# Mutating a two-helix minibinder against a PadR family regulator

The target was a PadR family transcriptional regulator from Eubacteriales, or possibly one domain of it.

Target sequence: MKYGGEPVLGSDVMRGYNDMLILCLLCEDDSYGYAISREIERRSGGRYPIKETTLYAAFGRLEKQGYIAPYQGSETQGRPRTYYTITDDGRKAYAAKCAEWRILKTVVDCFAKEDMKDGSNS

The starting design was a minibinder of 68 residues: HPPTPEEIQEEMAQYRRAMAALGAELQEKIAEYEADPGGPEAAATKEYIETLKRFISEKRIYYEALSQ

Predicted complex (target, then binder):
């Protein structure tokens, strides 16, 4: 859904990176689905309001792969809530995806020249 | 720190939207599974259906607790 004409990234553009975004946040702290969804949108400056189905599909995939594990937390005033924690394998997967992104960015930057500025300012 | 009343209301609204979206996806995946239950992806689809049911149930439980 688009509001106010502000550009918003769709799931096709972000394919292959949703898992990394979730793992990034879980590397920082254990969290839960609503908080993760809000933080992805907030940290992207509103440019990526991840769809709920995309988010929960990623949780299922990451859990099956052993990259995250659910547990029942009570930090919201004693109300039960499913939290996720990242595993050691999940931290390795995050690091690998970061390395892949660095290479990808270098390649794409060779061709995305319309607004690119090099490190020389003369 | 504890959420503000505005943050609680936004969370509840998001839970309603998430449960509706996950519910619609669940129905779509059930139909997909039933159309080809012997197909090569049927086991993965069935596993995903159970995952969706779990997520919807967990969100419903928490949503009802918030609404008290």
């Amino acid at each position: 859904m688009k509001y106010g004409g502000e550009p918003v990234l769709g799931s096709d553009v972000m394919r292959g990176y949703n898992d990394m975004l979730i793992l990034c946040l879980l590397c920082e702290d254990d969290s839960y689905g609503y908080a993760i969804s809000r933080e992805i949108e907030r940290r992207s400056g509103g440019r990526y309001p991840i769809k709920e189905t995309t988010l929960y599909a990623a949780f299922g995939r990451l859990e099956k792969q052993g990259y995250i594990a659910p547990y029942q937390g009570s930090e919201t005033q004693g109300r039960p809530r499913t939290y996720y924690t990242i595993t050691d394998d999940g931290r390795k997967a995050y690091a690998a995806k970061c390395a892949e992104w660095r290479i990808l960015k270098t390649v794409v930057d060779c061709f995305a020249k319309e607004d690119m500025k090099d490190g020389s300012n003369s | 720190h504890p959420p503000t009343p505005e943050e609680i209301q936004e969370e509840m609204a998001q839970y309603r939207r998430a449960m509706a979206a996950l519910g619609a996806e669940l129905q779509e995946k059930i139909a997909e599974y039933e159309a080809d239950p012997g197909g090569p992806e049927a086991a993965a689809t069935k596993e995903y259906i159970e995952t969706l049911k779990r997520f919807i149930s967990e969100k419903r439980i928490y949503y009802e607790a918030l609404s008290q």

Every structure and outcome here was computed, with each verdict drawn from a predicted interface and none from an experiment.

The binder laid two helices against the target. On the first, E11, Q14 and Y15 gathered around target Y34, while A18, L22 and E25 lay along target E52, T53 and Y56. On the second, F55 rested against target Y56, F59 and G60, K59 hydrogen-bonded to target Y56, and E47 and R54 formed salt bridges with target K64 and E63. Near the binder's end, Y62 and L66 met the target loop running from R79 to R81. This design was the first lead, and each trial was built on the current lead and compared with it.

Trial 1. Y15→I/E58→L changed a residue on each binder helix: Y15 had leaned on target Y34, and E58 on target T82. The predicted binding call for the pair was a loss. The variant could not be placed on the target with confidence, so there were no new contacts to read, and neither mutation could be singled out.

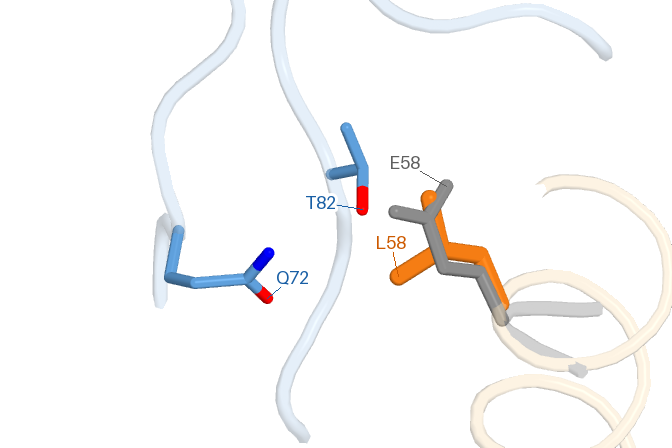
E58→L overlaid on the lead's pose near target Q72 and T82, with the old side chain in gray, the new one in orange and target residues in blue. These views use one predicted model apiece and draw its polar contacts as dashes; only those that persist from model to model count as bonds in the text.

Trial 2. Y48→F removed the hydroxyl from a binder tyrosine that sat against target A57. With this mutation, predicted binding weakened. No reliable pose emerged. The hydroxyl may have mattered, although the contact with an alanine did not explain why.

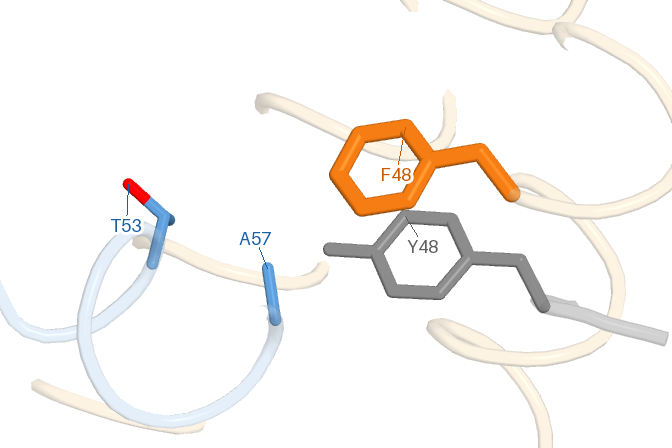
Y48→F beside target T53 and A57.

Trial 3. E25→H/E58→H put histidines in place of two binder glutamates, which had touched target T53 and T82 respectively. When it came to this pair, modelled binding got worse. The binder's placement became uncertain. Both sites had traded a flexible acid for a mostly neutral ring, and either trade could have been responsible.

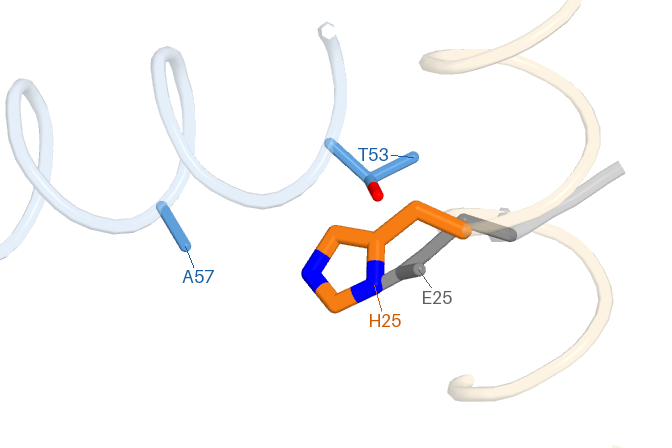
E25→H overlaid on the lead's pose, with target T53 and A57.

Trial 4. E47→D/R54→M altered the binder's salt-bridge partners for target K64 and E63. The computed call was a loss of binding, and the variant had no dependable pose. Aspartate keeps the charge with a shorter reach, while methionine has no charge at all, so poorer charge pairing was a plausible cause.

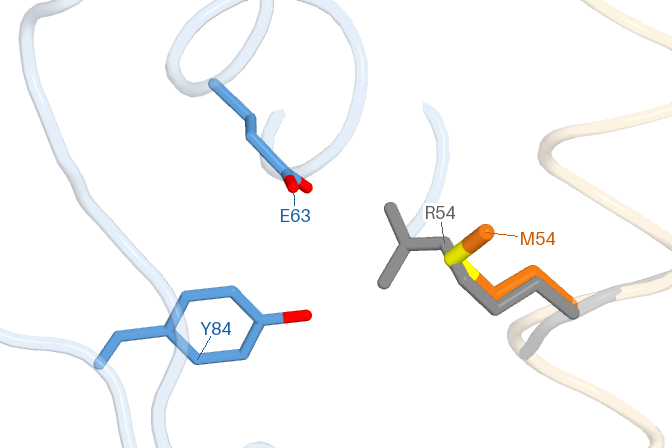
R54→M overlaid on the lead's pose, near target E63 and Y84.

Trial 5. Q14→V replaced a binder glutamine that lay against target Y34 and hydrogen-bonded to target S37 and E52. With valine there, binding was predicted to weaken. The complex was too uncertain to inspect, but a short, branched side chain with no polar group probably could not span those residues or bond to them.

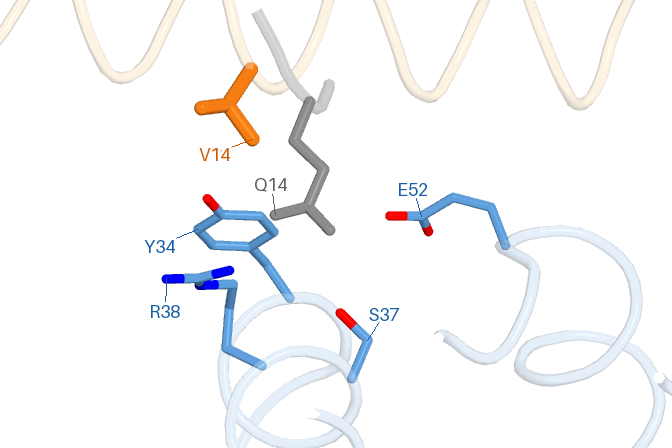
Q14→V among target Y34, S37, R38 and E52.

Trial 6. Y15→M/A65→D took away the binder ring next to target Y34 and added an acid where alanine had only grazed target R79. For this combination, expected binding got worse. An aspartate near an arginine might look attractive, but there was no trustworthy pose to show a salt bridge, and its effect could not be separated from that of losing the tyrosine.

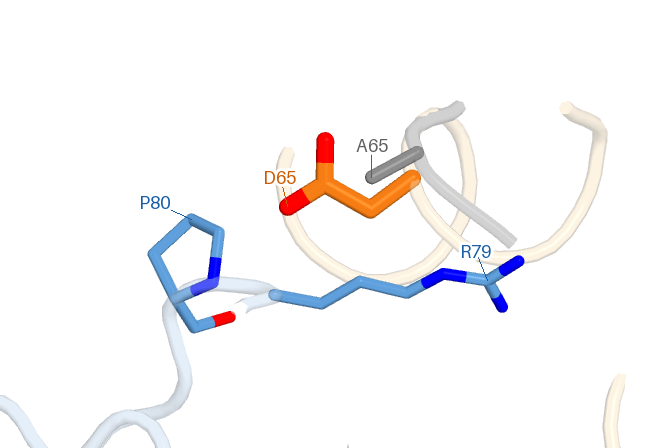
A65→D overlaid on the lead's pose, beside target R79 and P80.

Trial 7. E25→D/E58→N shortened the binder side chains that touched target T53 and T82. The predicted call was a loss. The binder found no convincing position on the target. Reduced reach at either site, or the missing charge at 58, might have accounted for it.

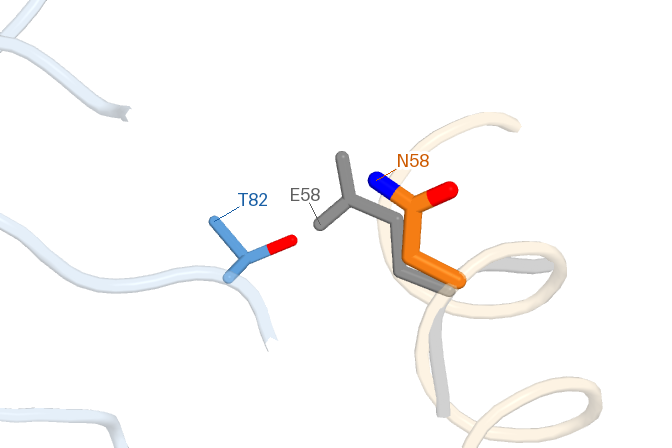
E58→N overlaid on the lead's pose, next to target T82.

Trial 8. F55→H changed the binder ring that rested on target Y56, F59 and G60. With histidine, modelled binding weakened, and the pose was left unresolved. Two aromatic residues and a glycine offer a largely nonpolar surface, which likely suited phenylalanine better than a smaller, more polar ring.

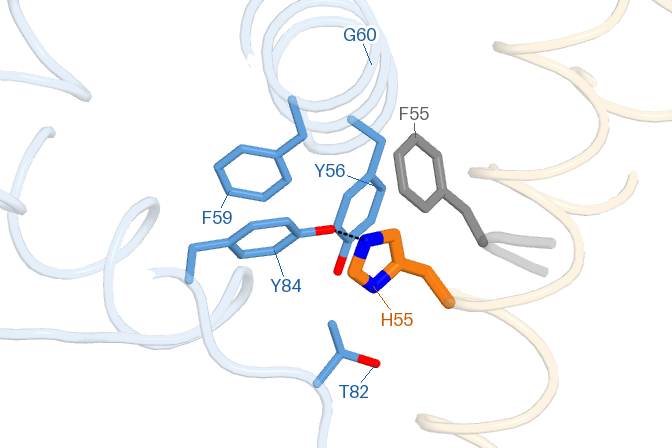
F55→H with target Y56, F59, G60, T82 and Y84.

Trial 9. R54→A/A65→N removed the binder arginine paired with target E63 and enlarged the alanine that brushed target R79. Here, predicted binding to the target got worse. No contacts could be assigned with confidence. Alanine could not have kept the salt bridge, though the asparagine may also have carried a cost.

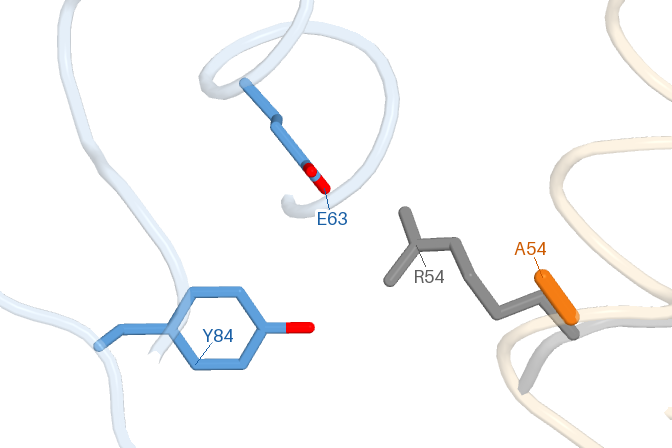
R54→A overlaid on the lead's pose, near target E63 and Y84.

Trial 10. Y62→E put an acid in place of the binder tyrosine that lay along target R79, P80 and R81 and hydrogen-bonded to R81. The predicted binding call was a large gain, and this variant became the current lead. E62 stayed against target R81 and formed hydrogen bonds to both the backbone and side chain of target T82. A carboxylate can accept several such bonds, and the nearby arginines probably welcomed its charge. Elsewhere, binder E10 gained a salt bridge to target R38, binder Y15 traded its contact with target Y34 for a hydrogen bond to target R81, and binder L22 and E25 lost touch with target T53.

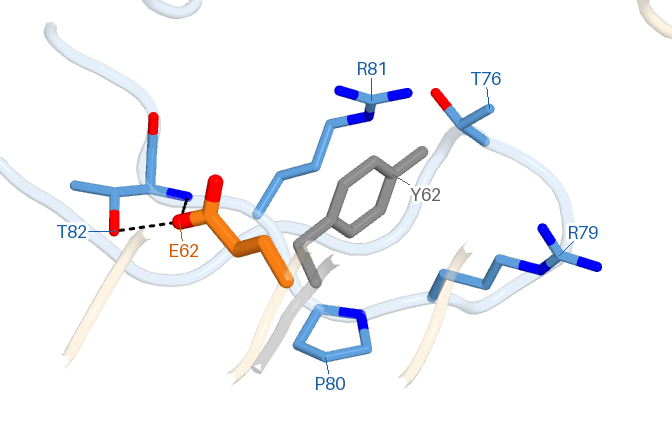
Y62→E beside target T76, R79, P80, R81 and T82.

Trial 11. F55→Y, made with E62 now in place, added a hydroxyl to the binder ring facing target Y56, F59 and G60. With tyrosine, computed binding weakened. Y55 still touched target Y56 and G60 and even hydrogen-bonded to the G60 backbone, but the contact with target F59 was gone. The new bond apparently did not repay the lost nonpolar packing.

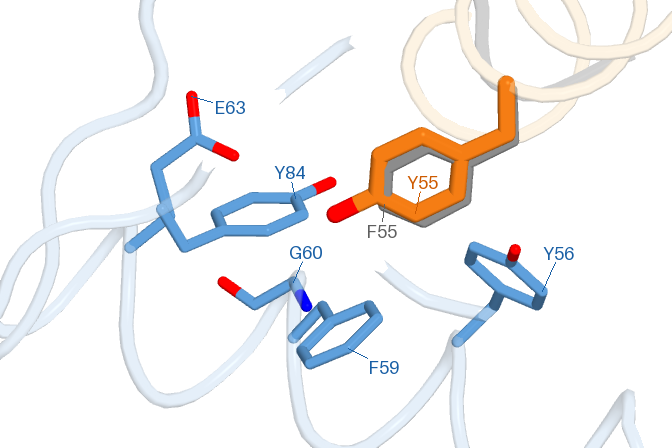
F55→Y with target Y56, F59, G60, E63 and Y84.

Trial 12. F55→L/E58→L placed leucines at the binder positions that met that same aromatic patch and target T82. When it came to these two, predicted binding got much worse. The model gave no reliable arrangement of the complex. Leucine may have been a poor substitute for a flat ring, but E58→L had also been part of the loss in trial 1, so the cause stayed open.

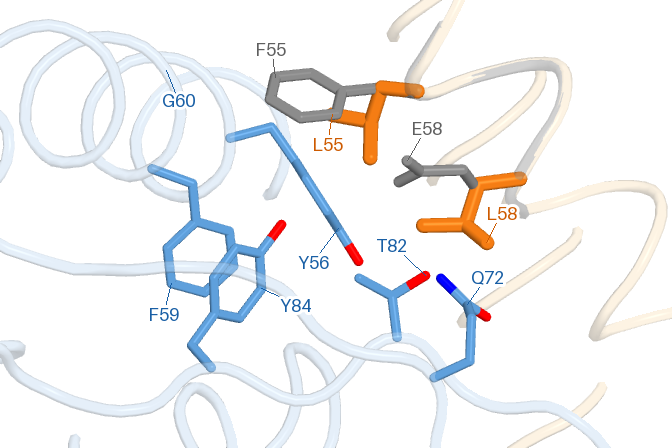
F55→L/E58→L overlaid on the lead's pose, with target Y56, F59, G60, Q72, T82 and Y84.

Trial 13. R17→I/A65→E changed a binder arginine that just reached target E52 and an alanine that, in the current lead, sat against target P80. The modelled call was a large loss. I17 made no consistent contact, E65 still touched target P80, and the bridge from binder E10 to target R38 disappeared. These modest changes did not fully explain the drop. Both mutations made the binder more negative, which may have played a part.

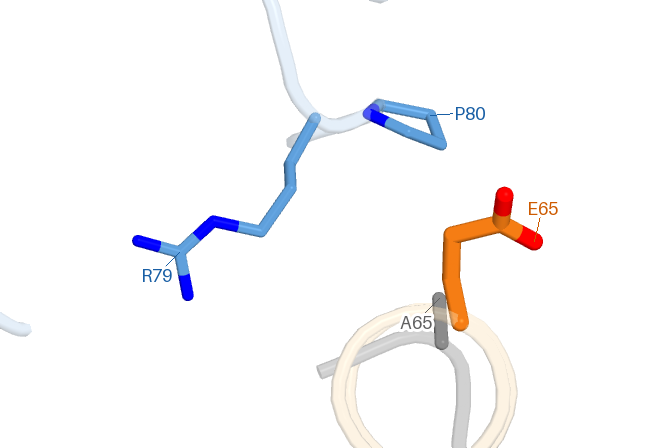
A65→E next to target R79 and P80.

Trial 14. E11→N/Y48→V shrank two binder residues: E11 had touched target Y34 and formed a salt bridge with target R81, while Y48 had covered target A57. With both changed, predicted binding weakened sharply. The binder could no longer be positioned with any certainty. Losing the charge pair, the bulky ring or both was the likely reason.

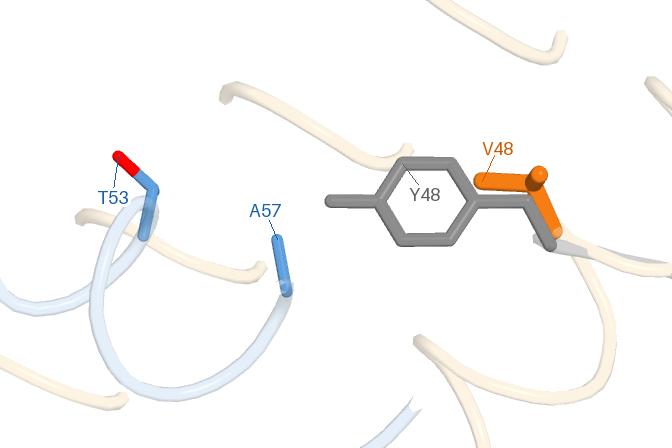
Y48→V overlaid on the lead's pose, beside target T53 and A57.

Trial 15. E11→L/A65→D removed the binder acid that met target Y34 and R81 and introduced one at the position touching target P80. For this pair, expected binding got much worse, and no credible pose remained. Two variants lacking E11 had now fared badly, which suggested that its salt bridge mattered, although each carried a second mutation.

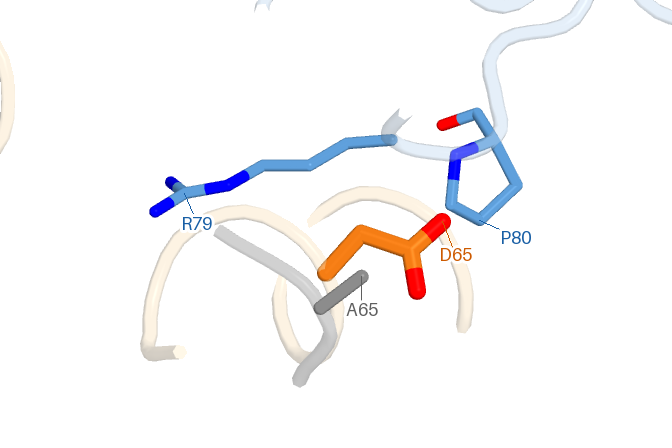
A65→D overlaid on the lead's pose, with target R79 and P80.

Trial 16. Q14→W/R54→K changed a binder glutamine that by now only lay against target Y34, along with the arginine bridging to target E63. The predicted binding call was a large gain, and both mutations joined E62 in the current lead. W14 spread across target G33, Y34, S37, E52 and Y56 and hydrogen-bonded to S37, whereas K54 hardly reached target E63. Binder L22 and E25 regained target T53, while the links from binder E10 to target R38 and binder Y15 to target R81 were lost. Tryptophan's broad ring and hydrogen-bond donor seemed well suited to this site, but neither mutation was tried alone, so the gain belonged to the pair.

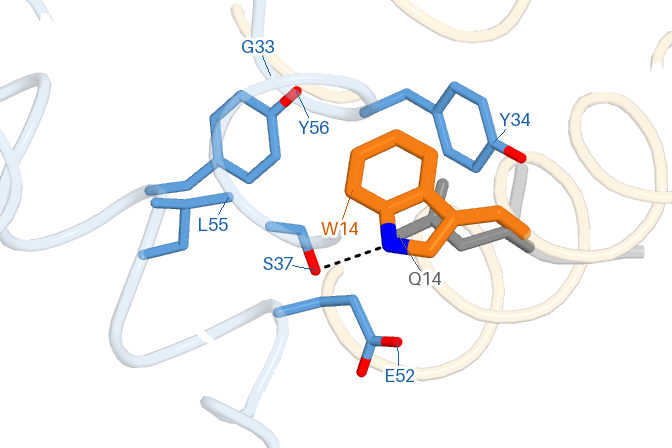
Q14→W among target G33, Y34, S37, E52, L55 and Y56.

Trial 17. F55→Q put a flexible amide where the binder's phenyl ring met target Y56, F59 and G60. With glutamine, modelled binding weakened. Q55 touched target Y56 and hydrogen-bonded to its backbone, but left target F59 and G60. Binder K59 also lost its hydrogen bond to target Y56, and binder E25 its contact with target T53. As with tyrosine, a backbone bond seemed a poor exchange for covering the whole patch.

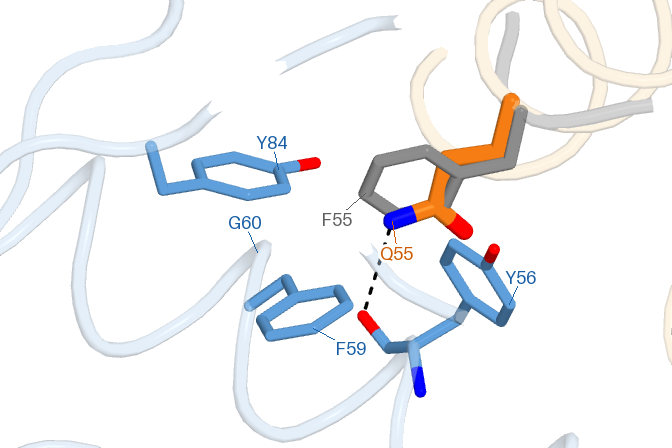
F55→Q with target Y56, F59, G60 and Y84.

Trial 18. T51→Y enlarged a binder threonine that had made no lasting contact with the target. When it came to this mutation, predicted binding stayed about where it was, and the current lead was kept. Y51 reached target G60 and E63, and binder E58 picked up a contact with target T82. The added contacts apparently contributed little, or were offset by the cost of fitting in the ring.

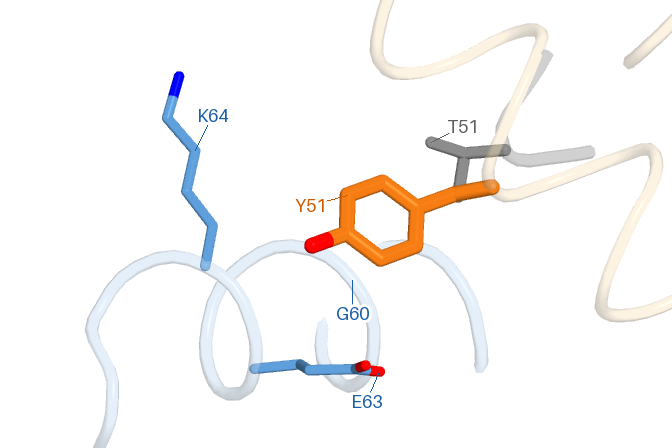
T51→Y near target G60, E63 and K64.

The best design overall came from trial 16 and carried Q14→W/R54→K/Y62→E. Its interface was modelled with confidence, and its predicted binding was far better than that of the starting design.

Final sequence: HPPTPEEIQEEMAWYRRAMAALGAELQEKIAEYEADPGGPEAAATKEYIETLKKFISEKRIEYEALSQ

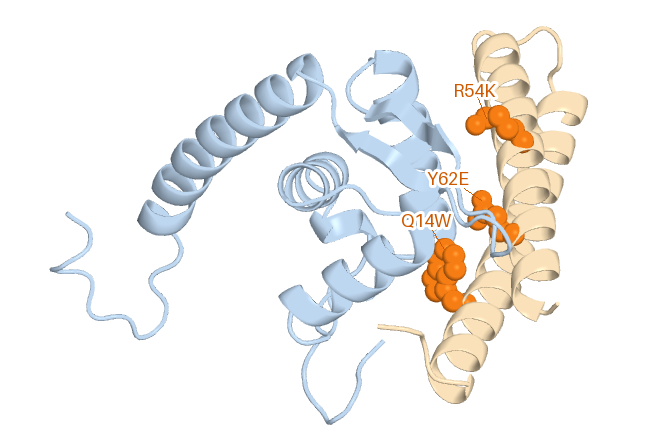
The final complex, with the target in pale blue, the binder in pale orange and the side chains from Q14→W/R54→K/Y62→E as orange spheres.

Against this target, the predictions favored three main anchors on the binder. One was a glutamate at 62, able to hydrogen-bond to target T82 beside the arginine-bearing loop. Another was phenylalanine at 55, covering target Y56, F59 and G60. The third was tryptophan at 14, stretching from target Y34 to Y56, though it was only tested alongside lysine at 54. Around these, binder E11, R17 and E47 paired with the opposite charges of target R81, E52 and K64, while binder L22 and K59 met target Y56, and binder A65 and L66 lay against the loop.

The predictions argued against histidine, tyrosine or glutamine at binder position 55, valine at 14, and removing the hydroxyl from binder Y48. Changes at binder positions 11, 15, 17, 25, 47, 58 and 65 appeared only in losing pairs, so they called for caution without showing that each residue was essential. An extra hydrogen bond or contact was not enough on its own: the favored design kept a nonpolar ring on the target's aromatic patch and set acidic side chains beside its basic loop.